Mutating an antibody Fv against a barstar-domain protein

The target is a bacterial protein containing a barstar (barnase inhibitor) domain: MPQGPDLPVLVVDGSRFDDLAGFAREVSRLLDGYTWRGNLDALNDVLRGGYGTPPGGFVLRWLHSERSRDALGHAETAHRLERLLPAVDPSGRAAFVARLDAARRGEGPTLFDEIVALVREHGPGGGEAADGVVLELV

The starting Fv: VH: EVQLQQSGADLVKPGASVKLSCTASGFPFSLLDIHWVKQRPEQGLEWIGRIIIIFGNIKYDPKFQGKATITTDTSSNTAYLQLSSLTSEDTAVYYCASRELYYEEFKLYWGQGTSVTVSS VL: DIQMTQSPASLSASVGETVTITCRASGNIKGNLAWYQQKQGKSPQLLVYSASNLADGVPSRFSGSGSGTQYSLKINSLQPEDFGSYYCQHQAKLPRTFGGGTKLEIK

Here is the predicted structure of the unmutated complex.
Amino acid sequence: MPQGPDLPVLVVDGSRFDDLAGFAREVSRLLDGYTWRGNLDALNDVLRGGYGTPPGGFVLRWLHSERSRDALGHAETAHRLERLLPAVDPSGRAAFVARLDAARRGEGPTLFDEIVALVREHGPGGGEAADGVVLELV
Amino acid sequence: EVQLQQSGADLVKPGASVKLSCTASGFPFSLLDIHWVKQRPEQGLEWIGRIIIIFGNIKYDPKFQGKATITTDTSSNTAYLQLSSLTSEDTAVYYCASRELYYEEFKLYWGQGTSVTVSS
Amino acid sequence: DIQMTQSPASLSASVGETVTITCRASGNIKGNLAWYQQKQGKSPQLLVYSASNLADGVPSRFSGSGSGTQYSLKINSLQPEDFGSYYCQHQAKLPRTFGGGTKLEIK
Repeated sequence: MPQGPDLPVLVVDGSRFDDLAGFAREVSRLLDGYTWRGNLDALNDVLRGGYGTPPGGFVLRWLHSERSRDALGHAETAHRLERLLPAVDPSGRAAFVARLDAARRGEGPTLFDEIVALVREHGPGGGEAADGVVLELV
Repeated sequence: EVQLQQSGADLVKPGASVKLSCTASGFPFSLLDIHWVKQRPEQGLEWIGRIIIIFGNIKYDPKFQGKATITTDTSSNTAYLQLSSLTSEDTAVYYCASRELYYEEFKLYWGQGTSVTVSS
Repeated sequence: DIQMTQSPASLSASVGETVTITCRASGNIKGNLAWYQQKQGKSPQLLVYSASNLADGVPSRFSGSGSGTQYSLKINSLQPEDFGSYYCQHQAKLPRTFGGGTKLEIK
């Protein structure tokens, strides 16, 4: 990644949380009057400059990100999927359960993977790169 | 490192459909995006569309809406491009290309291309 | 949608020369531009991303520059392996569109 312009830096510190709820709390501290509760669709709006984030782009500096990889790993992914299961449409339930079972076995993509992919969609290499979000995993 | 292996050349008749494959290895399939690119003989490159595997999110260039359909089979680590209602304008080499969604470094991997010939 | 105008369409040069290829975007792409090299019969290969960053393994004789709507690829001291086709592509939003290409031929 080139040395970009002087973008505002928003910091999320992986040492300050051990689960998705904690991550959502830390992210919400960066927002203007909005409590983000971990809904990944809503995170897209945050990354587009909604809810008080800089509209011209920003650096998301994620400190202690390897600790976050563990905290938002397969176990937490399984917990999230278990909580969502009652609301899953019957037509998609079999695929959803397969994903949940994989997470329980320590397999498949994790919450950390999903969040990183979502953030990168709004920066270099992503489909919405003009949003100017630069992810730094430290 | 991601490796993309594409299906072999195809000779098809106008009006038919064809389904091209792109099988990935060397990185977890769900952590890739897969792009499809068309190149007609002696012509430039055209971006067809992309899927983000982990989300199932698909986007097409409007020019290919209705012509192209992108699907995946995660059990075989394979992405597909289906082209319908074939005409001579569809005669081209089709490439898949992929980026790892995980790393900060921009790295792009290309398949070898699949030649599709539409003739009567 | 953003369209890319690439020039020249073809270019003849000798080994050792310096050449420049340009792309103009129909809207501000904020530096989200890639350059690809494609040799005859081969897949495209990434040379430059984000306007000015060299992809891994690309020789330093290649350089990209530009901002806003105007971008350039410069190749210093051409080598025999540099002949082929070059394409720009904006990556600012979807759809990603390519320039029309430049065929770089040995004089």

The site spans a helical stretch of the target from Asp113 to Glu121, the glycine-rich loop after it, and nearby residues such as Pro109. The heavy chain (HC) sits against the helix, with HC Arg50 forming a salt bridge to target Glu121, and shares the loop with the light chain (LC).

Antibody residues are labelled HC or LC and numbered sequentially along each chain; unlabelled residues belong to the target. Every structure and outcome here is a computational prediction, and none comes from an assay.

Step 1. The first mutations are LC N32D + R96Y. LC Asn32 rests against Ala129, and LC Arg96 hydrogen bonds to the backbone of Gly125 and Gly126. Predicted binding drops sharply, and the pair is dropped. The variant has no reliable pose to inspect. Losing the arginine's hold on the loop or adding negative charge near an acidic site could each be responsible.

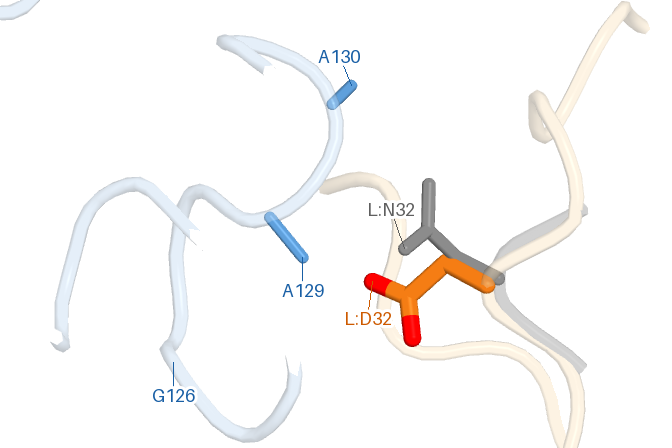
LC N32D, laid onto the earlier pose near Gly126, Ala129 and Ala130, with the old side chain gray, the new one orange and target residues blue. These views use one predicted model apiece and draw its polar contacts as dashes; the text follows the consensus of the predictions, so the two can differ.

Step 2. Next comes HC D33S + L101F + Y103S. HC Leu101 lies against Ala117 and makes a backbone hydrogen bond to Arg120, while HC Asp33 and HC Tyr103 only graze Gly125 and Arg120, respectively. This variant is likely a far looser binder, so the starting design stays. Again the pose is uncertain. Phenylalanine may crowd the helix, but these mutations cannot be judged separately.

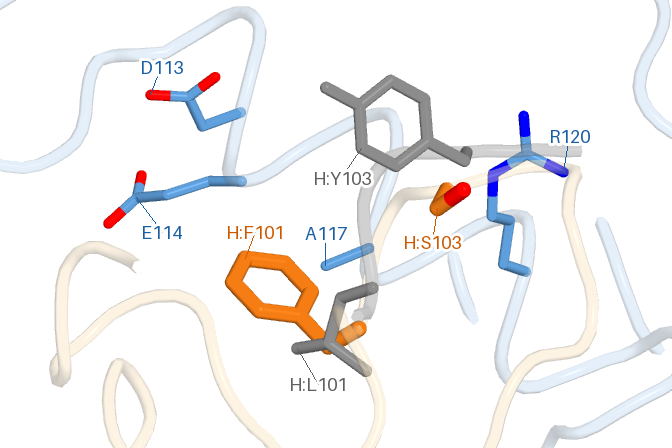
HC L101F + Y103S, laid onto the earlier pose beside Asp113, Glu114, Ala117 and Arg120.

Step 3. HC E104N changes a CDR-H3 glutamate that has no lasting contact with the target. For predicted binding, the mutation is highly beneficial, and it is carried forward. HC Asn104 hydrogen bonds to Arg120 and to the backbone of Leu137. Its short, neutral amide can both donate and accept hydrogen bonds, and shedding a negative charge near Glu136 may also help.

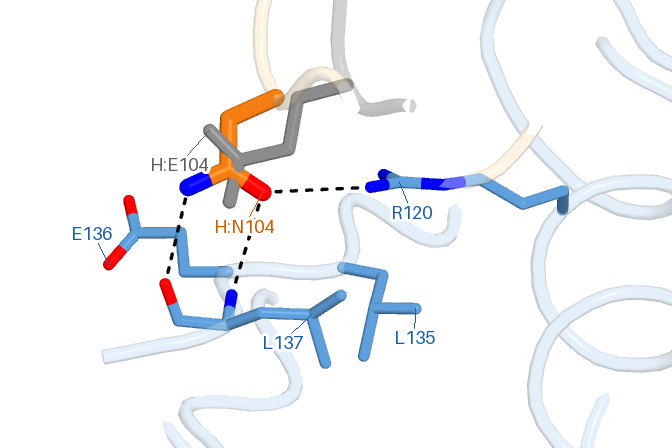
HC E104N with Arg120, Leu135, Glu136 and Leu137.

Step 4. HC Y102M + Y103S are combined with LC L94F. HC Tyr102 now contacts Arg69, Phe112, Val116 and Leu137 and hydrogen bonds to Asp113. HC Tyr103 brushes Arg120, and LC Leu94 meets Gly127 through packing and a backbone hydrogen bond. The modeled complex suggests tighter binding than the best design so far, and all three are kept. HC Met102 packs on Asp113 and Val116, HC Ser103 makes a backbone hydrogen bond to Arg120, and LC Phe94 lies against Gly127. HC Arg99 gains a salt bridge to Glu121, while LC residues 92 and 94 lose their backbone bonds to the loop. Smaller side chains may let CDR-H3 settle against the helix, though no single mutation can take the credit.

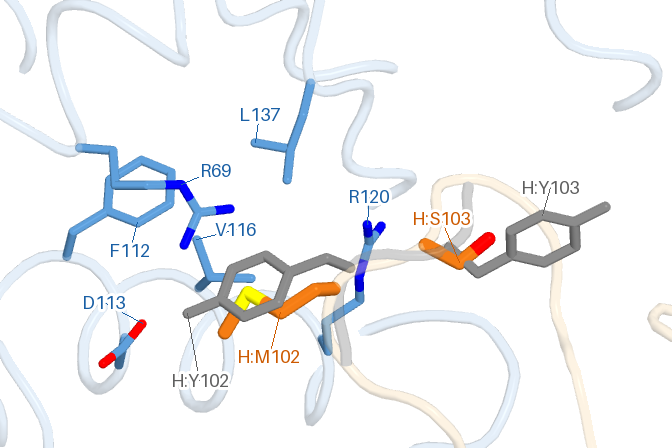
HC Y102M + Y103S among Arg69, Phe112, Asp113, Val116, Arg120 and Leu137.

Step 5. HC I54W replaces a CDR-H2 isoleucine nestled against Pro109, Asp113 and Glu114. Adding it loosens the predicted grip considerably, so isoleucine stays. The tryptophan keeps Pro109 and Glu114 and reaches the target's Arg99 and Thr110, but leaves Asp113. The large ring probably cannot sit where isoleucine does, and reaching farther does not compensate.

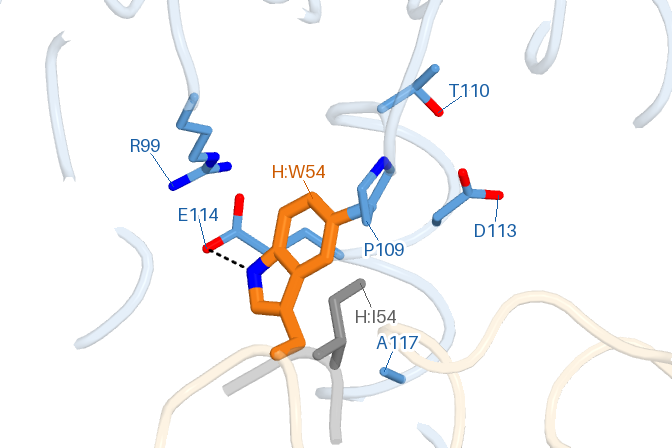
HC I54W with the target's Arg99, Pro109, Thr110, Asp113, Glu114 and Ala117.

Step 6. This step tries HC I54L + L101N with LC F94N. The outgoing residues pack on the Pro109, Asp113 and Glu114 patch, on Ala117 and on Gly127, respectively. The computed verdict is reduced binding, and none is kept. HC Leu54 misses Asp113, HC Asn101 contacts Arg120 but not Ala117, and LC Asn94 hardly reaches Gly127. The salt bridge from HC Arg99 disappears, and HC Asp33 ends up near the like-charged Glu121. These costs seem to outweigh new LC hydrogen bonds to Ala129.

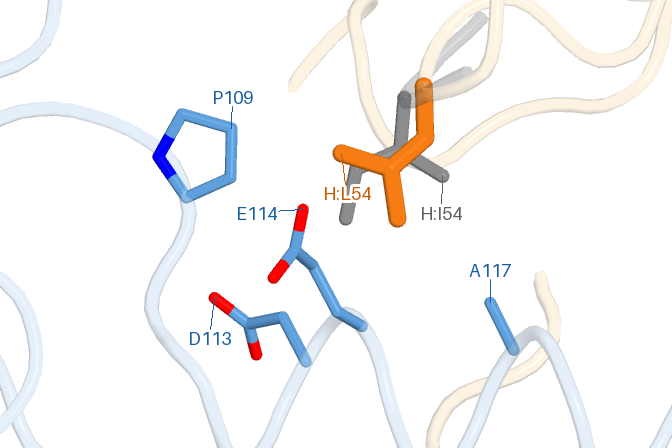
HC I54L beside Pro109, Asp113, Glu114 and Ala117.

Step 7. HC N57K is paired with LC A92L. HC Asn57 makes no steady contact, and LC Ala92 only skims Gly127, Ala129 and Ala130. Predicted binding goes up, and both join the best design so far. LC Leu92 packs on Ala130 and HC Ile52 now meets Glu121, although the HC Arg99 salt bridge and the LC Asn32 contact with Ala129 are lost. HC Lys57 still has no steady partner. Added nonpolar contact is a plausible reason, as is extra positive charge near an acidic surface.

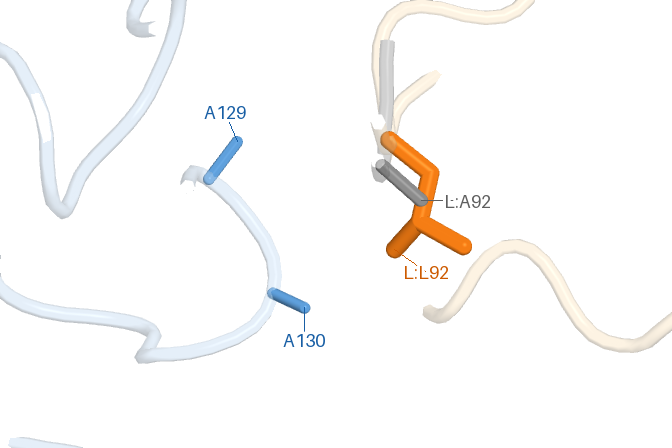
LC A92L next to Ala129 and Ala130.

Step 8. HC N104Y replaces the asparagine that hydrogen bonds to Arg120 and the Leu137 backbone and packs on Glu136 and Leu137. The result is likely a much looser binder, and asparagine stays. Tyrosine holds on to Leu137 but loses Arg120 and Glu136, while HC Ile52 slips off Glu121 and HC Phe106 off Pro124. This spot appears to need a compact group that can bridge Arg120 and Leu137.

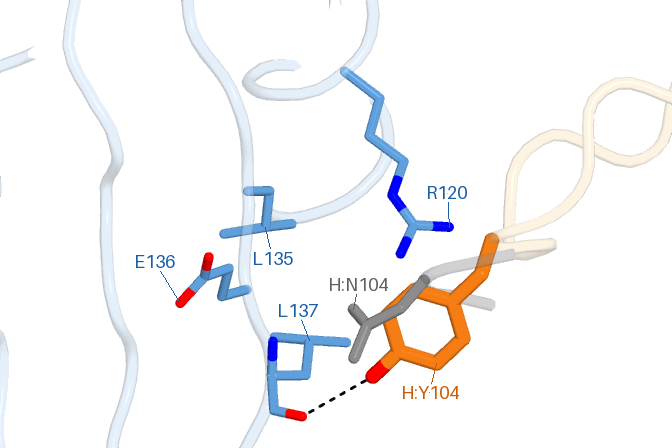
HC N104Y with Arg120, Leu135, Glu136 and Leu137.

Step 9. HC F55L + L101I changes two hydrophobic residues. HC Phe55 covers Glu114, Ala117 and Leu118, and HC Leu101 bonds to Arg120 through its backbone. The pair is predicted to be detrimental and is set aside. HC Ile101 keeps that bond and packs on Ala117, but HC Leu55 no longer reaches Glu114. A broad ring may cover this helix face better, though position 101 could share the blame.

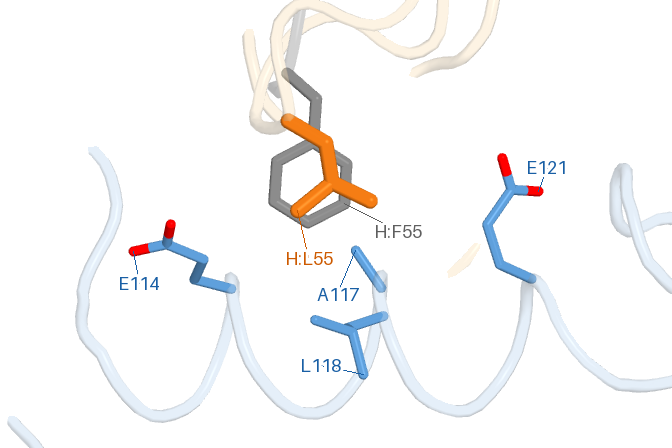
HC F55L against Glu114, Ala117, Leu118 and Glu121.

Step 10. HC S103T comes with LC S50L + S52F. HC Ser103 has its backbone bond to Arg120, LC Ser50 grazes Pro124, and LC Ser52 has no steady contact. The model suggests essentially unchanged binding, so the serines stay. HC Thr103 preserves the bond, LC Leu50 packs on Pro2 and Pro124, and LC Phe52 finds no partner. The contacts do not explain why the added packing brings no gain.

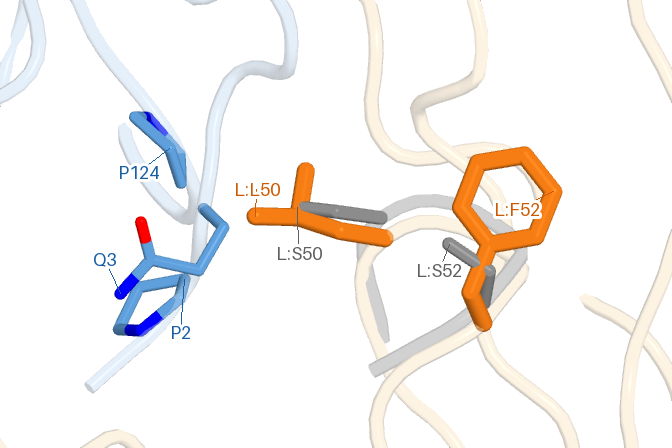
LC S50L + S52F with Pro2, Gln3 and Pro124.

Step 11. HC I54V trims one carbon from the side chain touching Pro109, Asp113 and Glu114. The predicted grip loosens, and the mutation is not kept. Valine retains only Pro109, and the HC Ile52 and HC Phe106 contacts with Glu121 and Pro124 also go. Like tryptophan and leucine, valine misses Asp113, which suggests that both length and branching matter here.

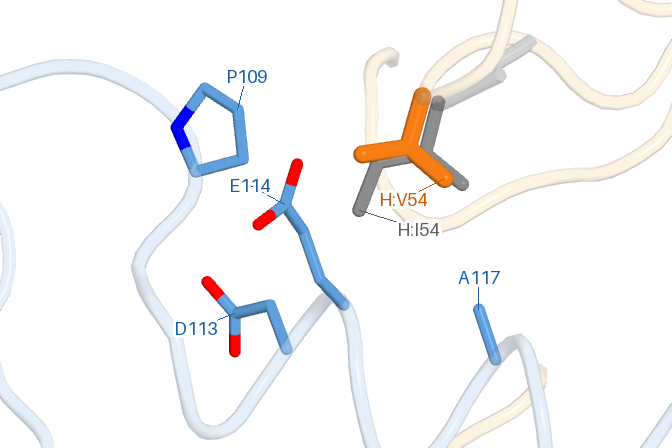
HC I54V beside Pro109, Asp113, Glu114 and Ala117.

Step 12. In HC F55L + R99H + N104D, the phenylalanine on the helix and the asparagine between Arg120 and Leu137 change along with HC Arg99, which hydrogen bonds to the Pro124 backbone and packs on Gly125. The computed verdict is greatly reduced binding, and the set is discarded. HC Leu55 again misses Glu114, HC His99 only skims Gly125, and HC Asp104 just brushes Arg120. Aspartate matches asparagine in size but lacks its hydrogen bond donor and restores a negative charge. A new salt bridge from HC Lys57 to Glu128 apparently cannot offset the combined losses.

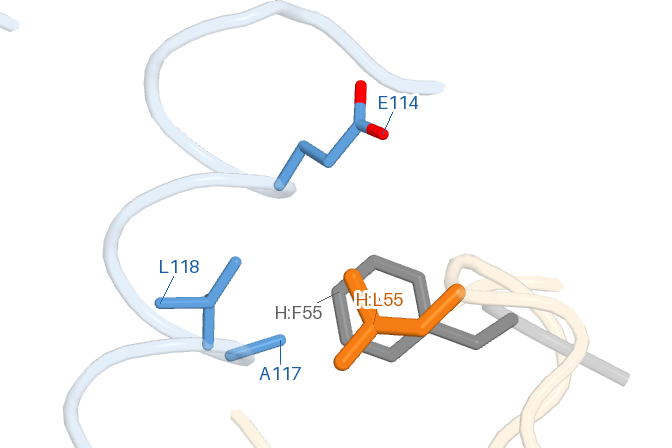
HC F55L with Glu114, Ala117 and Leu118.

Step 13. HC F55I + L101S replaces the ring over Glu114, Ala117 and Leu118 and the leucine whose backbone bonds to Arg120. Predicted binding falls steeply, and neither is kept. No dependable pose emerges, so it is only a guess that too much nonpolar surface has been removed beside the helix.

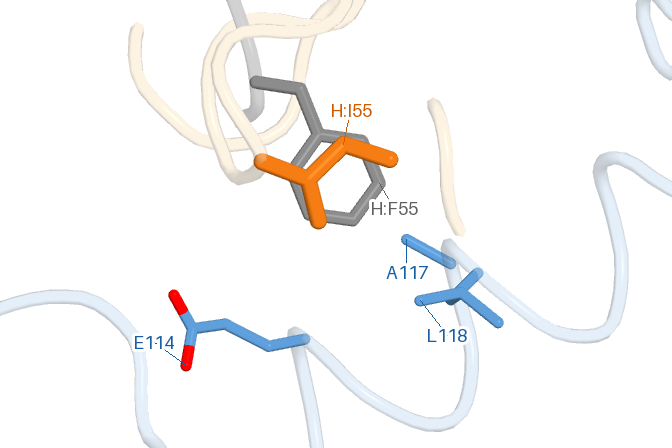
HC F55I near Glu114, Ala117 and Leu118.

Step 14. HC M102R replaces the methionine lying on Asp113 and Val116. This variant is likely looser than the best design so far, so methionine stays. The arginine forms a salt bridge with Asp113, but loses Val116 and sits close to the positive Arg69. Repulsion and lost packing probably cost more than the bridge returns.

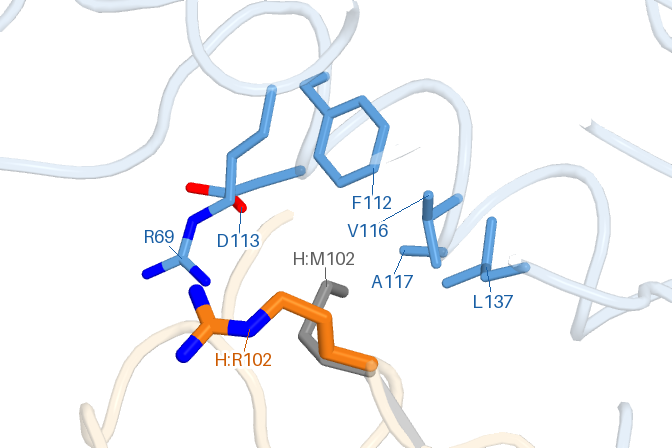
HC M102R among Arg69, Phe112, Asp113, Val116, Ala117 and Leu137.

The best design overall comes from step 7 and carries HC N57K + Y102M + Y103S + E104N and LC A92L + L94F. It has a confidently modeled interface and is predicted to bind far better than the start.

Its sequence: VH: EVQLQQSGADLVKPGASVKLSCTASGFPFSLLDIHWVKQRPEQGLEWIGRIIIIFGKIKYDPKFQGKATITTDTSSNTAYLQLSSLTSEDTAVYYCASRELMSNEFKLYWGQGTSVTVSS VL: DIQMTQSPASLSASVGETVTITCRASGNIKGNLAWYQQKQGKSPQLLVYSASNLADGVPSRFSGSGSGTQYSLKINSLQPEDFGSYYCQHQLKFPRTFGGGTKLEIK

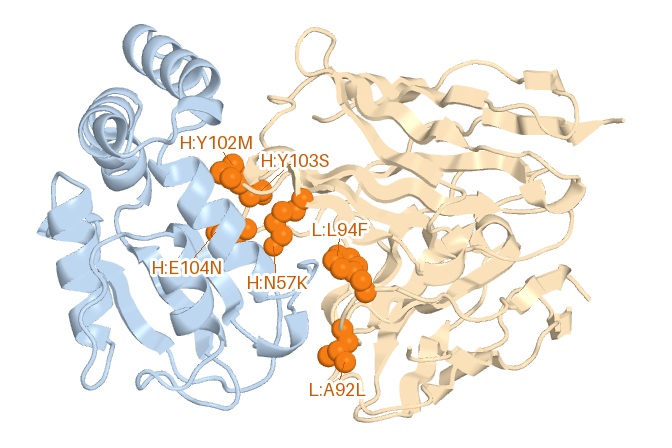
The whole final complex, with the target pale blue, the binder pale orange and side chains that differ from the start as orange spheres.

So what does this target want? Along the helix, the predictions favor closely fitted nonpolar side chains: isoleucine at HC 54, supported by single mutations, and methionine over arginine at HC 102. Phenylalanine at HC 55 and leucine at HC 101 also look worth keeping, though they were only changed in combinations. The clearest gain comes from a small neutral amide at HC 104, linking Arg120 to Leu137, while serine or threonine at HC 103 allows a backbone bond to Arg120.

The favored design also uses arginines at HC 50 for Glu121 and at HC 99 and LC 96 for the loop's exposed backbone, with HC Phe106, LC Leu92 and LC Phe94 packing along that loop. The predictions argue against bulky rings at HC 54 or 104, a shorter side chain at HC 54, an acid at HC 104, and positive charge beside Arg69.